# Mutating a minibinder against SecB

The target is the preprotein translocase subunit SecB from Faecalibacterium, and the binder is a 66-residue miniprotein. Every structure and binding effect here is computed rather than measured.

Target sequence: MTKCCWLVKESGAKMDLNSKKSGFRFSNPELVHLEYETNQSFCEESEIQLRINLSTDVKPYEGKSKAEVILTITLGGKTEKDPFYLEASEQATFDWSGSQFSDEVLESLLSKNAPSLLLSYLRPIVASSTNWSRYGSYNIPFIDFTKAVKESD

Starting design: GEPPYSPRDVAIDYYRDQLAMAKLEPKDDDELPQMRASPDGEADVIIAPKAEIVAILEDVLAELEQ

The binder has two helices and two strands. Its first helix lies against SecB's helix at Asn113 to Arg123 and the loop around SecB's Phe142. Its second strand pairs with the target's backbone at Phe24 and Phe26, while side chains from both strands cover those rings and nearby Val105 and Leu109.

All mutations are in the binder. Each mutant is compared with the parent, the best design so far, and its mutations carry forward only if it ranks higher.

## 1. What do Pro39→Ala and Val60→Pro do?

Prediction: The mutant ranks lower. Neither position holds a steady contact before or after, but the pose shifts and binder Gln34 loses its hydrogen bond to SecB's Asn113. Proline may disrupt the second helix, where position 60 sits.

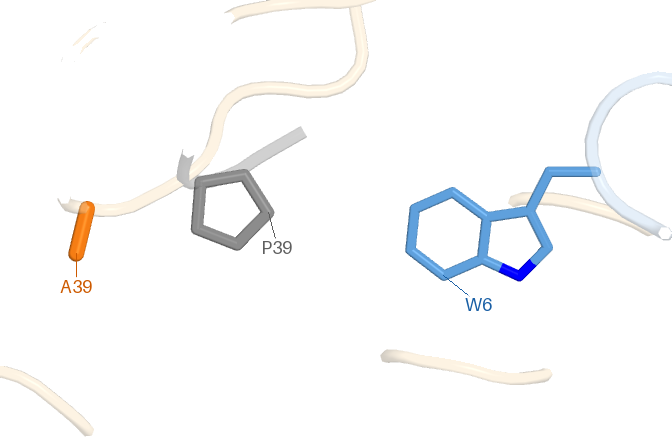
Pro39→Ala and target Trp6, with the old side chain gray, the new one orange and target residues blue. Each close-up shows one of several predicted models, with close polar atoms joined by dashes; the text goes by what most predictions agree on, which may be fewer bonds.

## 2. How do Tyr15→Trp and Pro39→Ile fare?

Prediction: Computed binding goes down sharply, and no reliable pose emerges. Neither Tyr15 in the first helix nor Pro39 between the strands steadily touches SecB in the parent, so contacts don't explain the drop.

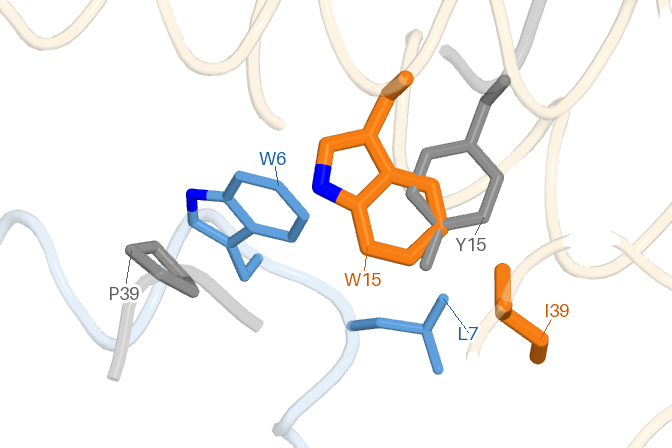
Tyr15→Trp and Pro39→Ile, overlaid on the parent's pose, with target Trp6 and Leu7.

## 3. What about Ala37→Gly, Glu42→Arg and Glu63→Asn?

Prediction: This mutant ranks far lower, and its placement is uncertain. In the parent, Ala37 rests on SecB's Phe26, Glu42 grazes the target strand and Glu63 has no steady partner. Glycine removes a packing methyl group and may loosen the first strand, though any of the three could be responsible.

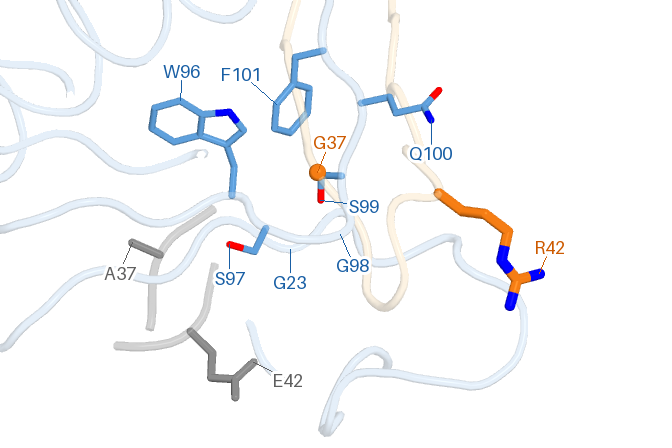
Glu42→Arg and Ala37→Gly, overlaid on the parent's pose, with target Gly23, Trp96 and Phe101.

## 4. What follows from Asp13→Asn and Glu42→Thr?

Prediction: Predicted binding is reduced. Thr42 only brushes the target strand, as glutamate did. In the first helix, Asn13 settles against SecB's Arg123 but lacks aspartate's complementary charge, which may matter. The pose shifts, breaking the hydrogen bond from binder Gln34 to target Asn113.

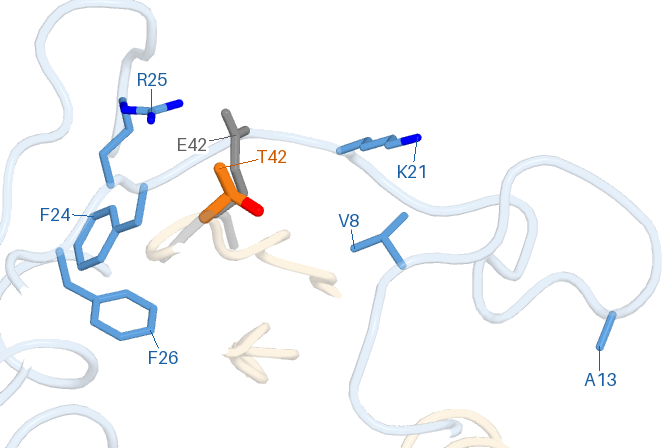
Glu42→Thr with target Phe24, Arg25 and Phe26.

## 5. Where do Ser6→Phe and Arg8→Lys lead?

Prediction: The mutant ranks higher and becomes the parent. Ser6, in the opening loop, had no steady contact, whereas phenylalanine nestles against SecB's Phe26, Leu117 and Tyr121. Covering this hydrophobic patch probably drives the gain, since position 8 stays out of contact. The pose shifts, bringing binder Pro4 and Tyr5 to target Asn28 while binder Ala43 leaves target Phe26.

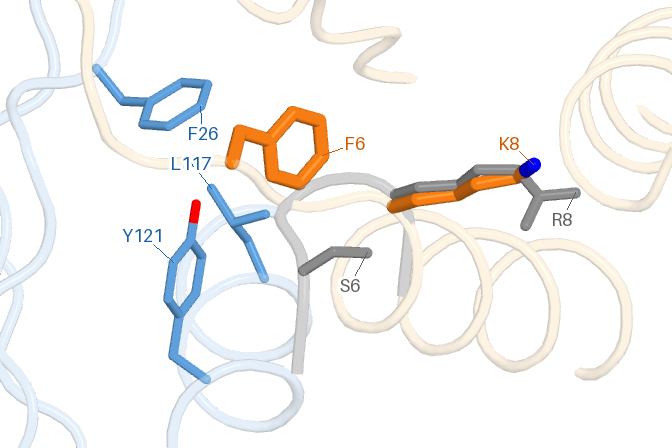
Ser6→Phe and Arg8→Lys, with the parent overlaid on the new pose, and target Phe26, Leu117 and Tyr121.

## 6. What happens with Leu24→His and Val45→Leu?

Prediction: Computed binding goes down steeply. At the end of the first helix, histidine gives up leucine's packing on SecB's Phe142. In the second strand, Leu45 keeps target Phe101 and Leu109 but loses Phe24 and a backbone hydrogen bond to Ser22. Valine's compact, branched shape may suit the strand pairing better.

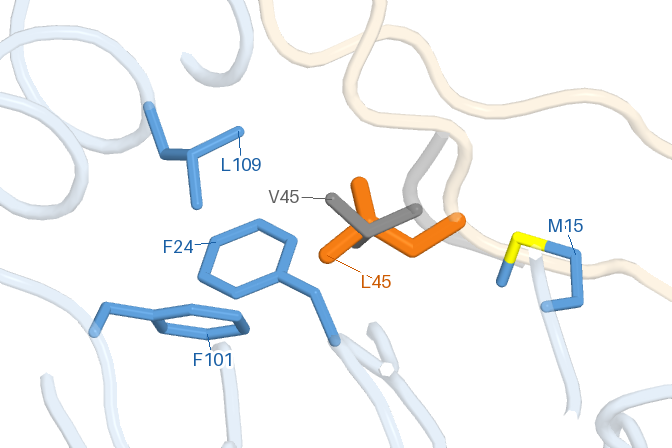
Val45→Leu, with the parent overlaid on the new pose, and target Phe24, Phe101 and Leu109.

## 7. How about Pro4→Gln, Arg36→Leu and Ala48→Asp?

Prediction: Predicted binding is greatly reduced, with no dependable pose. In the parent, loop residue Pro4 lies against SecB's Phe26 and Asn28, while strand residues Arg36 and Ala48 make little or no contact. Losing proline's rigid, nonpolar ring is one possible cause.

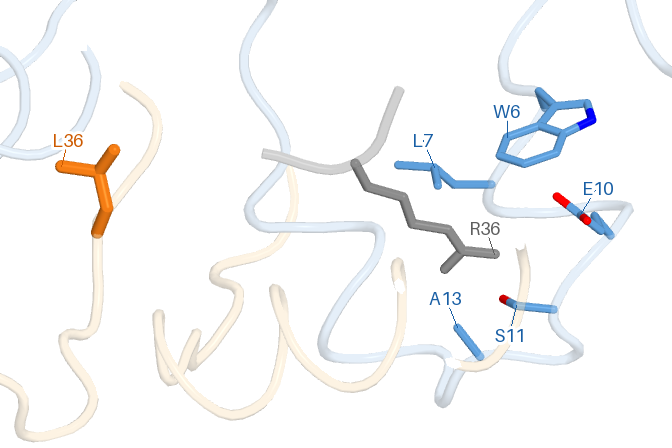
Arg36→Leu, overlaid on the parent's pose, with target Leu7 and Glu10.

## 8. What comes of Leu24→Glu and Ile47→Val?

Prediction: The pair ranks lower. Glu24 abandons SecB's Phe142 and only skims Asp144 and Lys147, while the shorter Val47 in the second strand no longer reaches target Val105. Like histidine, glutamate seems a poor replacement for leucine beside an aromatic ring.

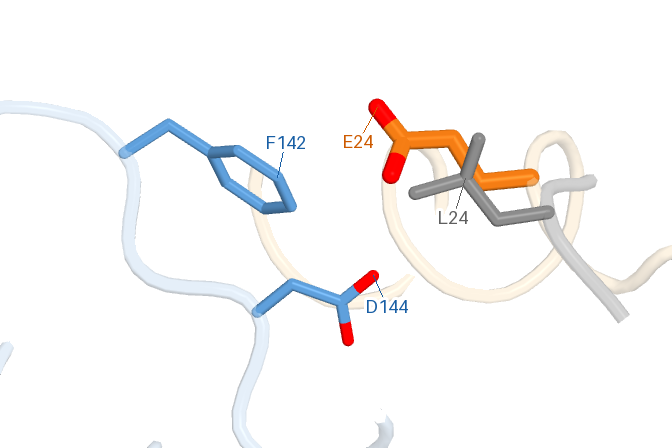
Leu24→Glu with target Phe142 and Asp144.

## 9. What do Phe6→Trp and Ala48→Tyr do?

Prediction: The mutant ranks much lower. Trp6 keeps SecB's Leu117 and Tyr121 but loses Phe26, and Tyr48 finds target Lys20, where alanine had no partner. Binder Asp13 also loses the bonds it makes in the parent to target Ser120 and Arg123. The larger ring at position 6 may fit poorly, though Tyr48 could share the blame.

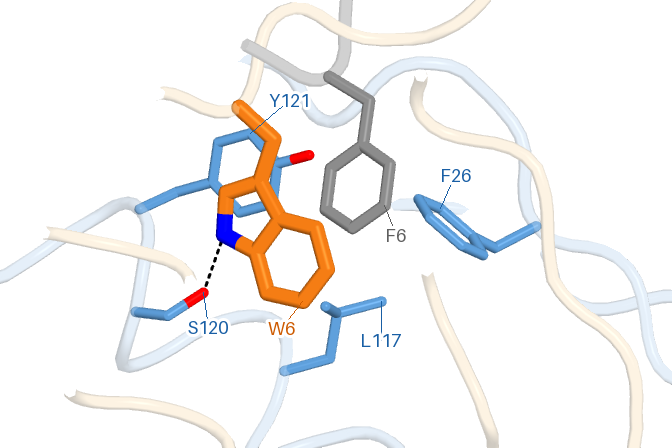
Phe6→Trp with target Phe26, Leu117 and Tyr121.

## 10. How do Asp13→Glu and Tyr14→Glu fare?

Prediction: Computed binding goes down a long way. Glu13 loses aspartate's hydrogen bond to SecB's Ser120 and salt bridge to Arg123, so charge alone seems insufficient. Glu14 adds hydrogen bonds to the target helix, but replaces a ring that lay on Ser116 and Leu117. Burying a charge there probably costs more than those bonds return.

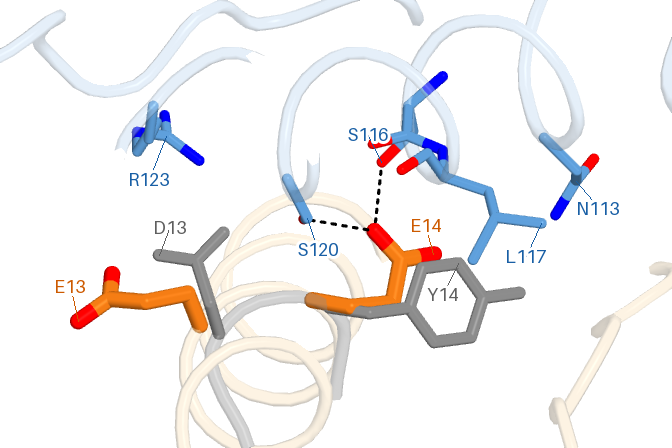
Tyr14→Glu and Asp13→Glu with target Ser116, Leu117, Ser120 and Arg123.

## 11. What about Pro39→Ala with Ala55→Met?

Prediction: Predicted binding is essentially unchanged. Position 39 trades SecB's Trp6 for Met1, and Met55 reaches target Met15 from the second helix, where alanine had no partner. Alanine appears tolerable at 39, pointing to Val60→Pro as the likelier problem in mutant 1.

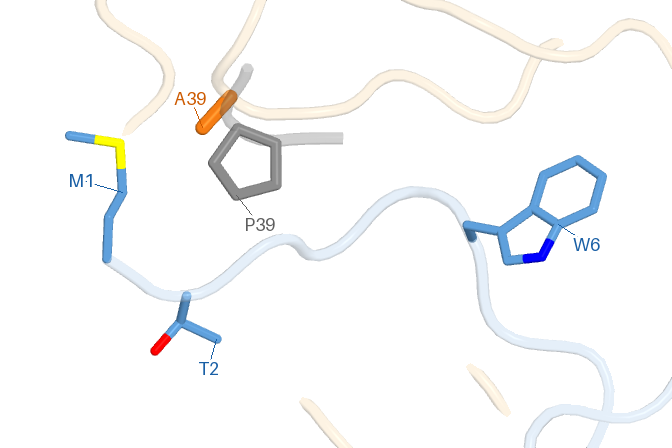
Pro39→Ala with target Met1, Thr2 and Trp6.

## 12. What follows from Asp17→Glu, Arg36→Tyr and Ile47→Met?

Prediction: This mutant ranks about level with the parent. In the first helix, Glu17 preserves the salt bridge to SecB's Arg123 and the packing on Phe142, adding a hydrogen bond to Ile143's backbone. Met47 still covers target Val105, and Tyr36 has no steady partner. Conserving the main contacts plausibly explains the tie.

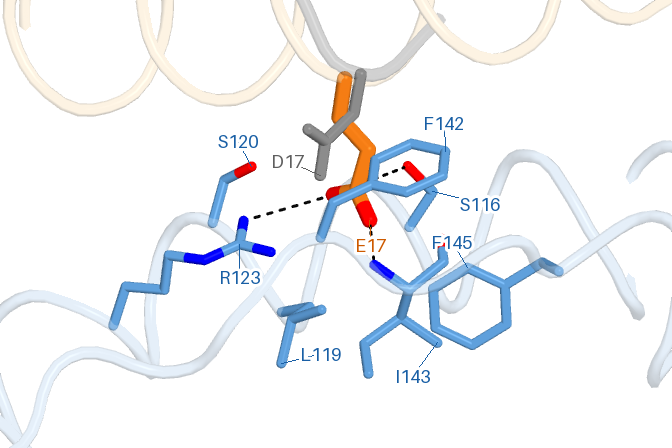
Asp17→Glu with target Arg123, Phe142 and Ile143.

## 13. Where do Tyr14→Leu, Ala48→Arg and Ala55→Ser lead?

Prediction: Predicted binding is strongly reduced. Leu14 retains tyrosine's contacts, Arg48 gains a salt bridge to SecB's Glu10, and Ser55 stays out of contact. However, binder Phe6 slips off target Leu117 and Tyr121, and binder Asp13 loses its hydrogen bond to Ser120. Tyrosine's ring may help seat these neighbors, though its role isn't isolated.

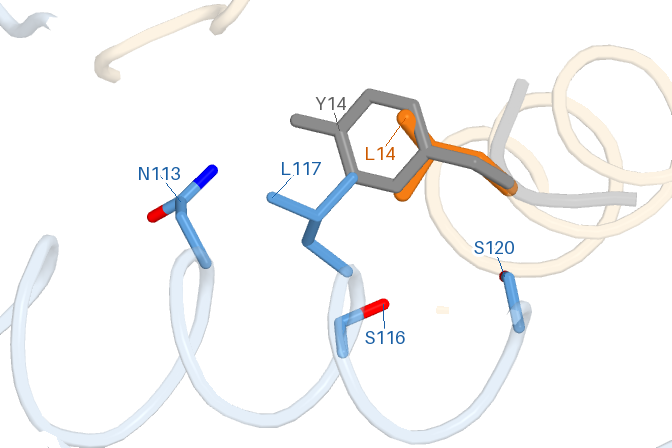
Tyr14→Leu with target Ser116, Leu117 and Ser120.

## 14. What happens with Gln18→Phe and Pro33→Gly?

Prediction: Computed binding goes down. Phe18, in the first helix, touches SecB's Asn113 but cannot make glutamine's hydrogen bonds to Asn113 and Ser116. Gly33, in the first strand, gains a backbone hydrogen bond to Asn113 but loses proline's packing on target Val105 and Leu109. Either loss could matter.

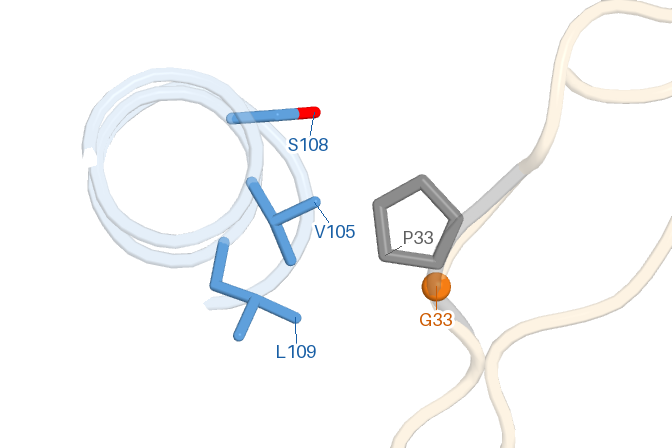
Pro33→Gly with target Val105, Ser108 and Leu109.

## 15. How about Arg36→Phe and Ile46→Phe?

Prediction: Predicted binding is improved, and both mutations carry forward. From the second strand, Phe46 reaches SecB's Leu17, a hydrophobic partner isoleucine did not engage. Phe36 has no steady contact, where arginine grazed target Leu7 and Glu10. The new packing at 46 is the likelier source of the gain.

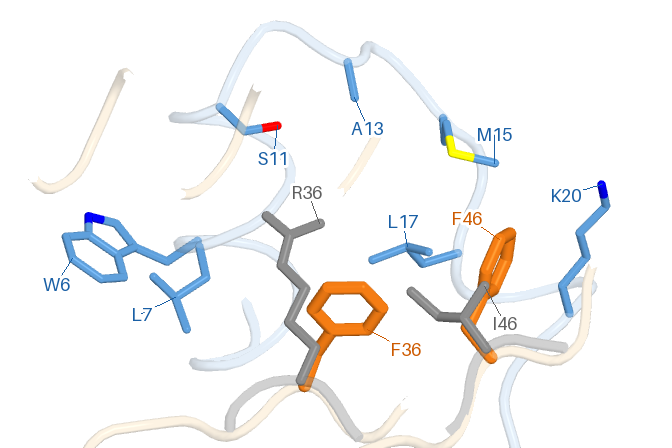
Arg36→Phe and Ile46→Phe with target Leu7, Met15 and Leu17.

## 16. What comes of Pro33→Ala and Met35→Phe?

Prediction: The mutant ranks lower. In the first strand, Phe35 keeps methionine's contacts with SecB's Phe24 and Leu117 and adds Phe26 and Asn113. Ala33 holds target Leu109 but loses Val105. Glycine lost that contact too, suggesting that proline's ring suits this spot.

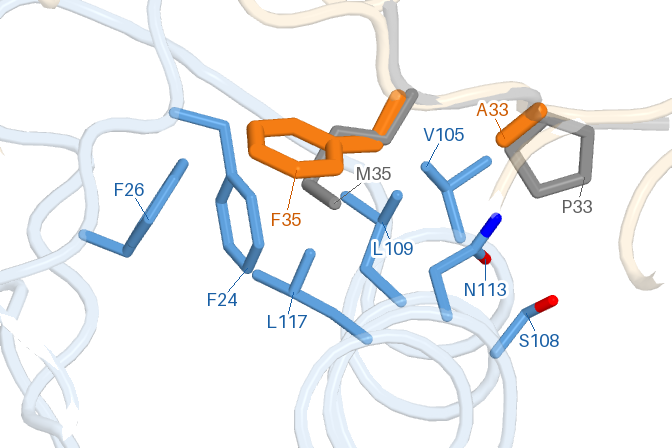
Met35→Phe and Pro33→Ala with target Phe24, Phe26, Val105 and Leu109.

## 17. What do Ala20→Leu, Ser38→Tyr and Asp44→Val do?

Prediction: Computed binding goes up, making this the new parent. Leu20 meets SecB's Phe142 from the first helix, as alanine did, with more nonpolar surface. On the strands, Tyr38 packs against and hydrogen-bonds to target Asn18, which serine did not reach, and Val44 trades a salt bridge with Lys21 for packing on Leu17. Any of the three may contribute.

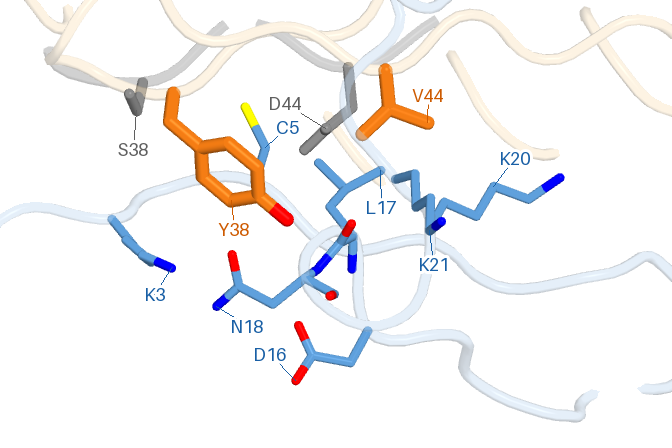
Asp44→Val and Ser38→Tyr with target Leu17, Asn18 and Lys21.

## 18. How do Asp13→Gly and Tyr38→Ser fare?

Prediction: Predicted binding is reduced. Gly13 forfeits the bonds to SecB's Ser120 and Arg123 and may weaken the first helix. Returning to Ser38 removes the contacts with target Asn18. Both losses plausibly count.

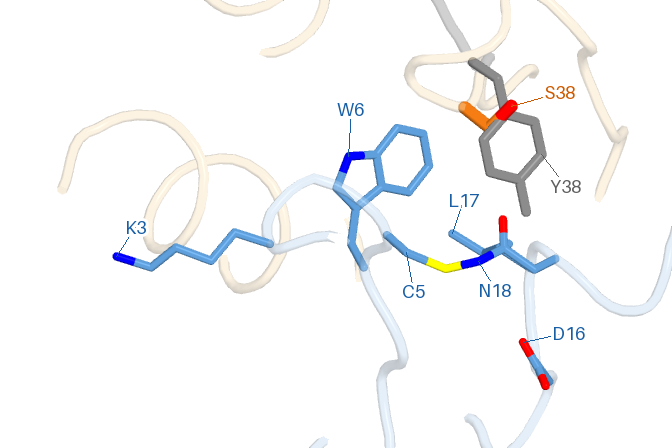
Tyr38→Ser with target Leu17 and Asn18.

## 19. What about Met35→Phe with Ile47→Val?

Prediction: Computed binding is about the same. Phe35 keeps SecB's Phe24, Phe26 and Leu117 and adds Asn113, while Val47 here retains target Val105. Both appear tolerable, which points toward Pro33→Ala in mutant 16 and Leu24→Glu in mutant 8, although those had different parents.

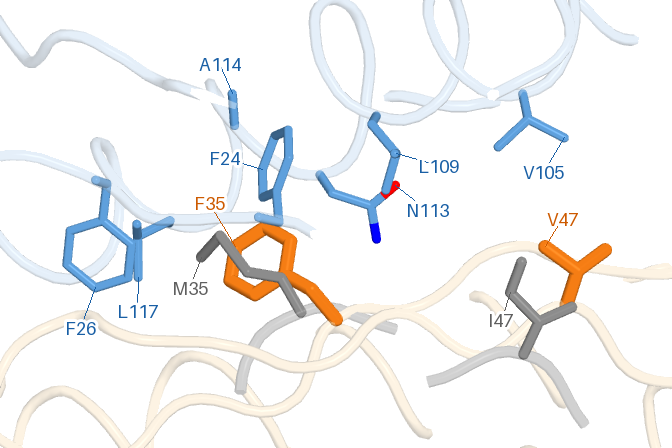
Met35→Phe and Ile47→Val with target Phe24, Phe26, Val105 and Leu117.

## What SecB wants from a binder

Mutant 17 is the best design overall. It ranks far higher than the start, with a confidently predicted interface, and carries Ser6→Phe, Arg8→Lys, Ala20→Leu, Arg36→Phe, Ser38→Tyr, Asp44→Val and Ile46→Phe.

Final design: GEPPYFPKDVAIDYYRDQLLMAKLEPKDDDELPQMFAYPDGEAVVFIAPKAEIVAILEDVLAELEQ

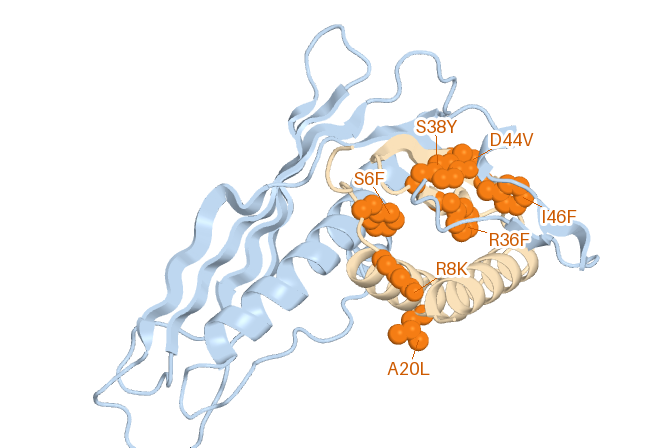
The final complex, with SecB pale blue, the binder pale orange and side chains that differ from the start as orange spheres.

Most positions changed in combination, so individual preferences are inferences. Along SecB's central helix, the predictions favor binder Phe6 and Tyr14 against target Leu117, with polar groups alongside: Asp13 for target Ser120 and Arg123, either acid at 17 for Arg123, and Gln18 for Asn113 and Ser116. Target Phe142 suits nonpolar side chains at binder positions 20, 21 and 24.

On the binder's strands, they favor keeping the backbone pairing, with Ala37 against target Phe26, Val45 against Phe24, Pro33 against Val105, and medium or large hydrophobic residues at 35 and 47. Binder Tyr38, Val44 and Phe46 extend the interface over target Met15, Leu17 and Asn18.

The predictions argue against polar replacements for binder Leu24, replacing Asp13 or Tyr14, enlarging Phe6 or Val45, shrinking Pro33 or Ala37, and putting proline within the second helix. An extra hydrogen bond or salt bridge seems poor compensation for disturbing this core.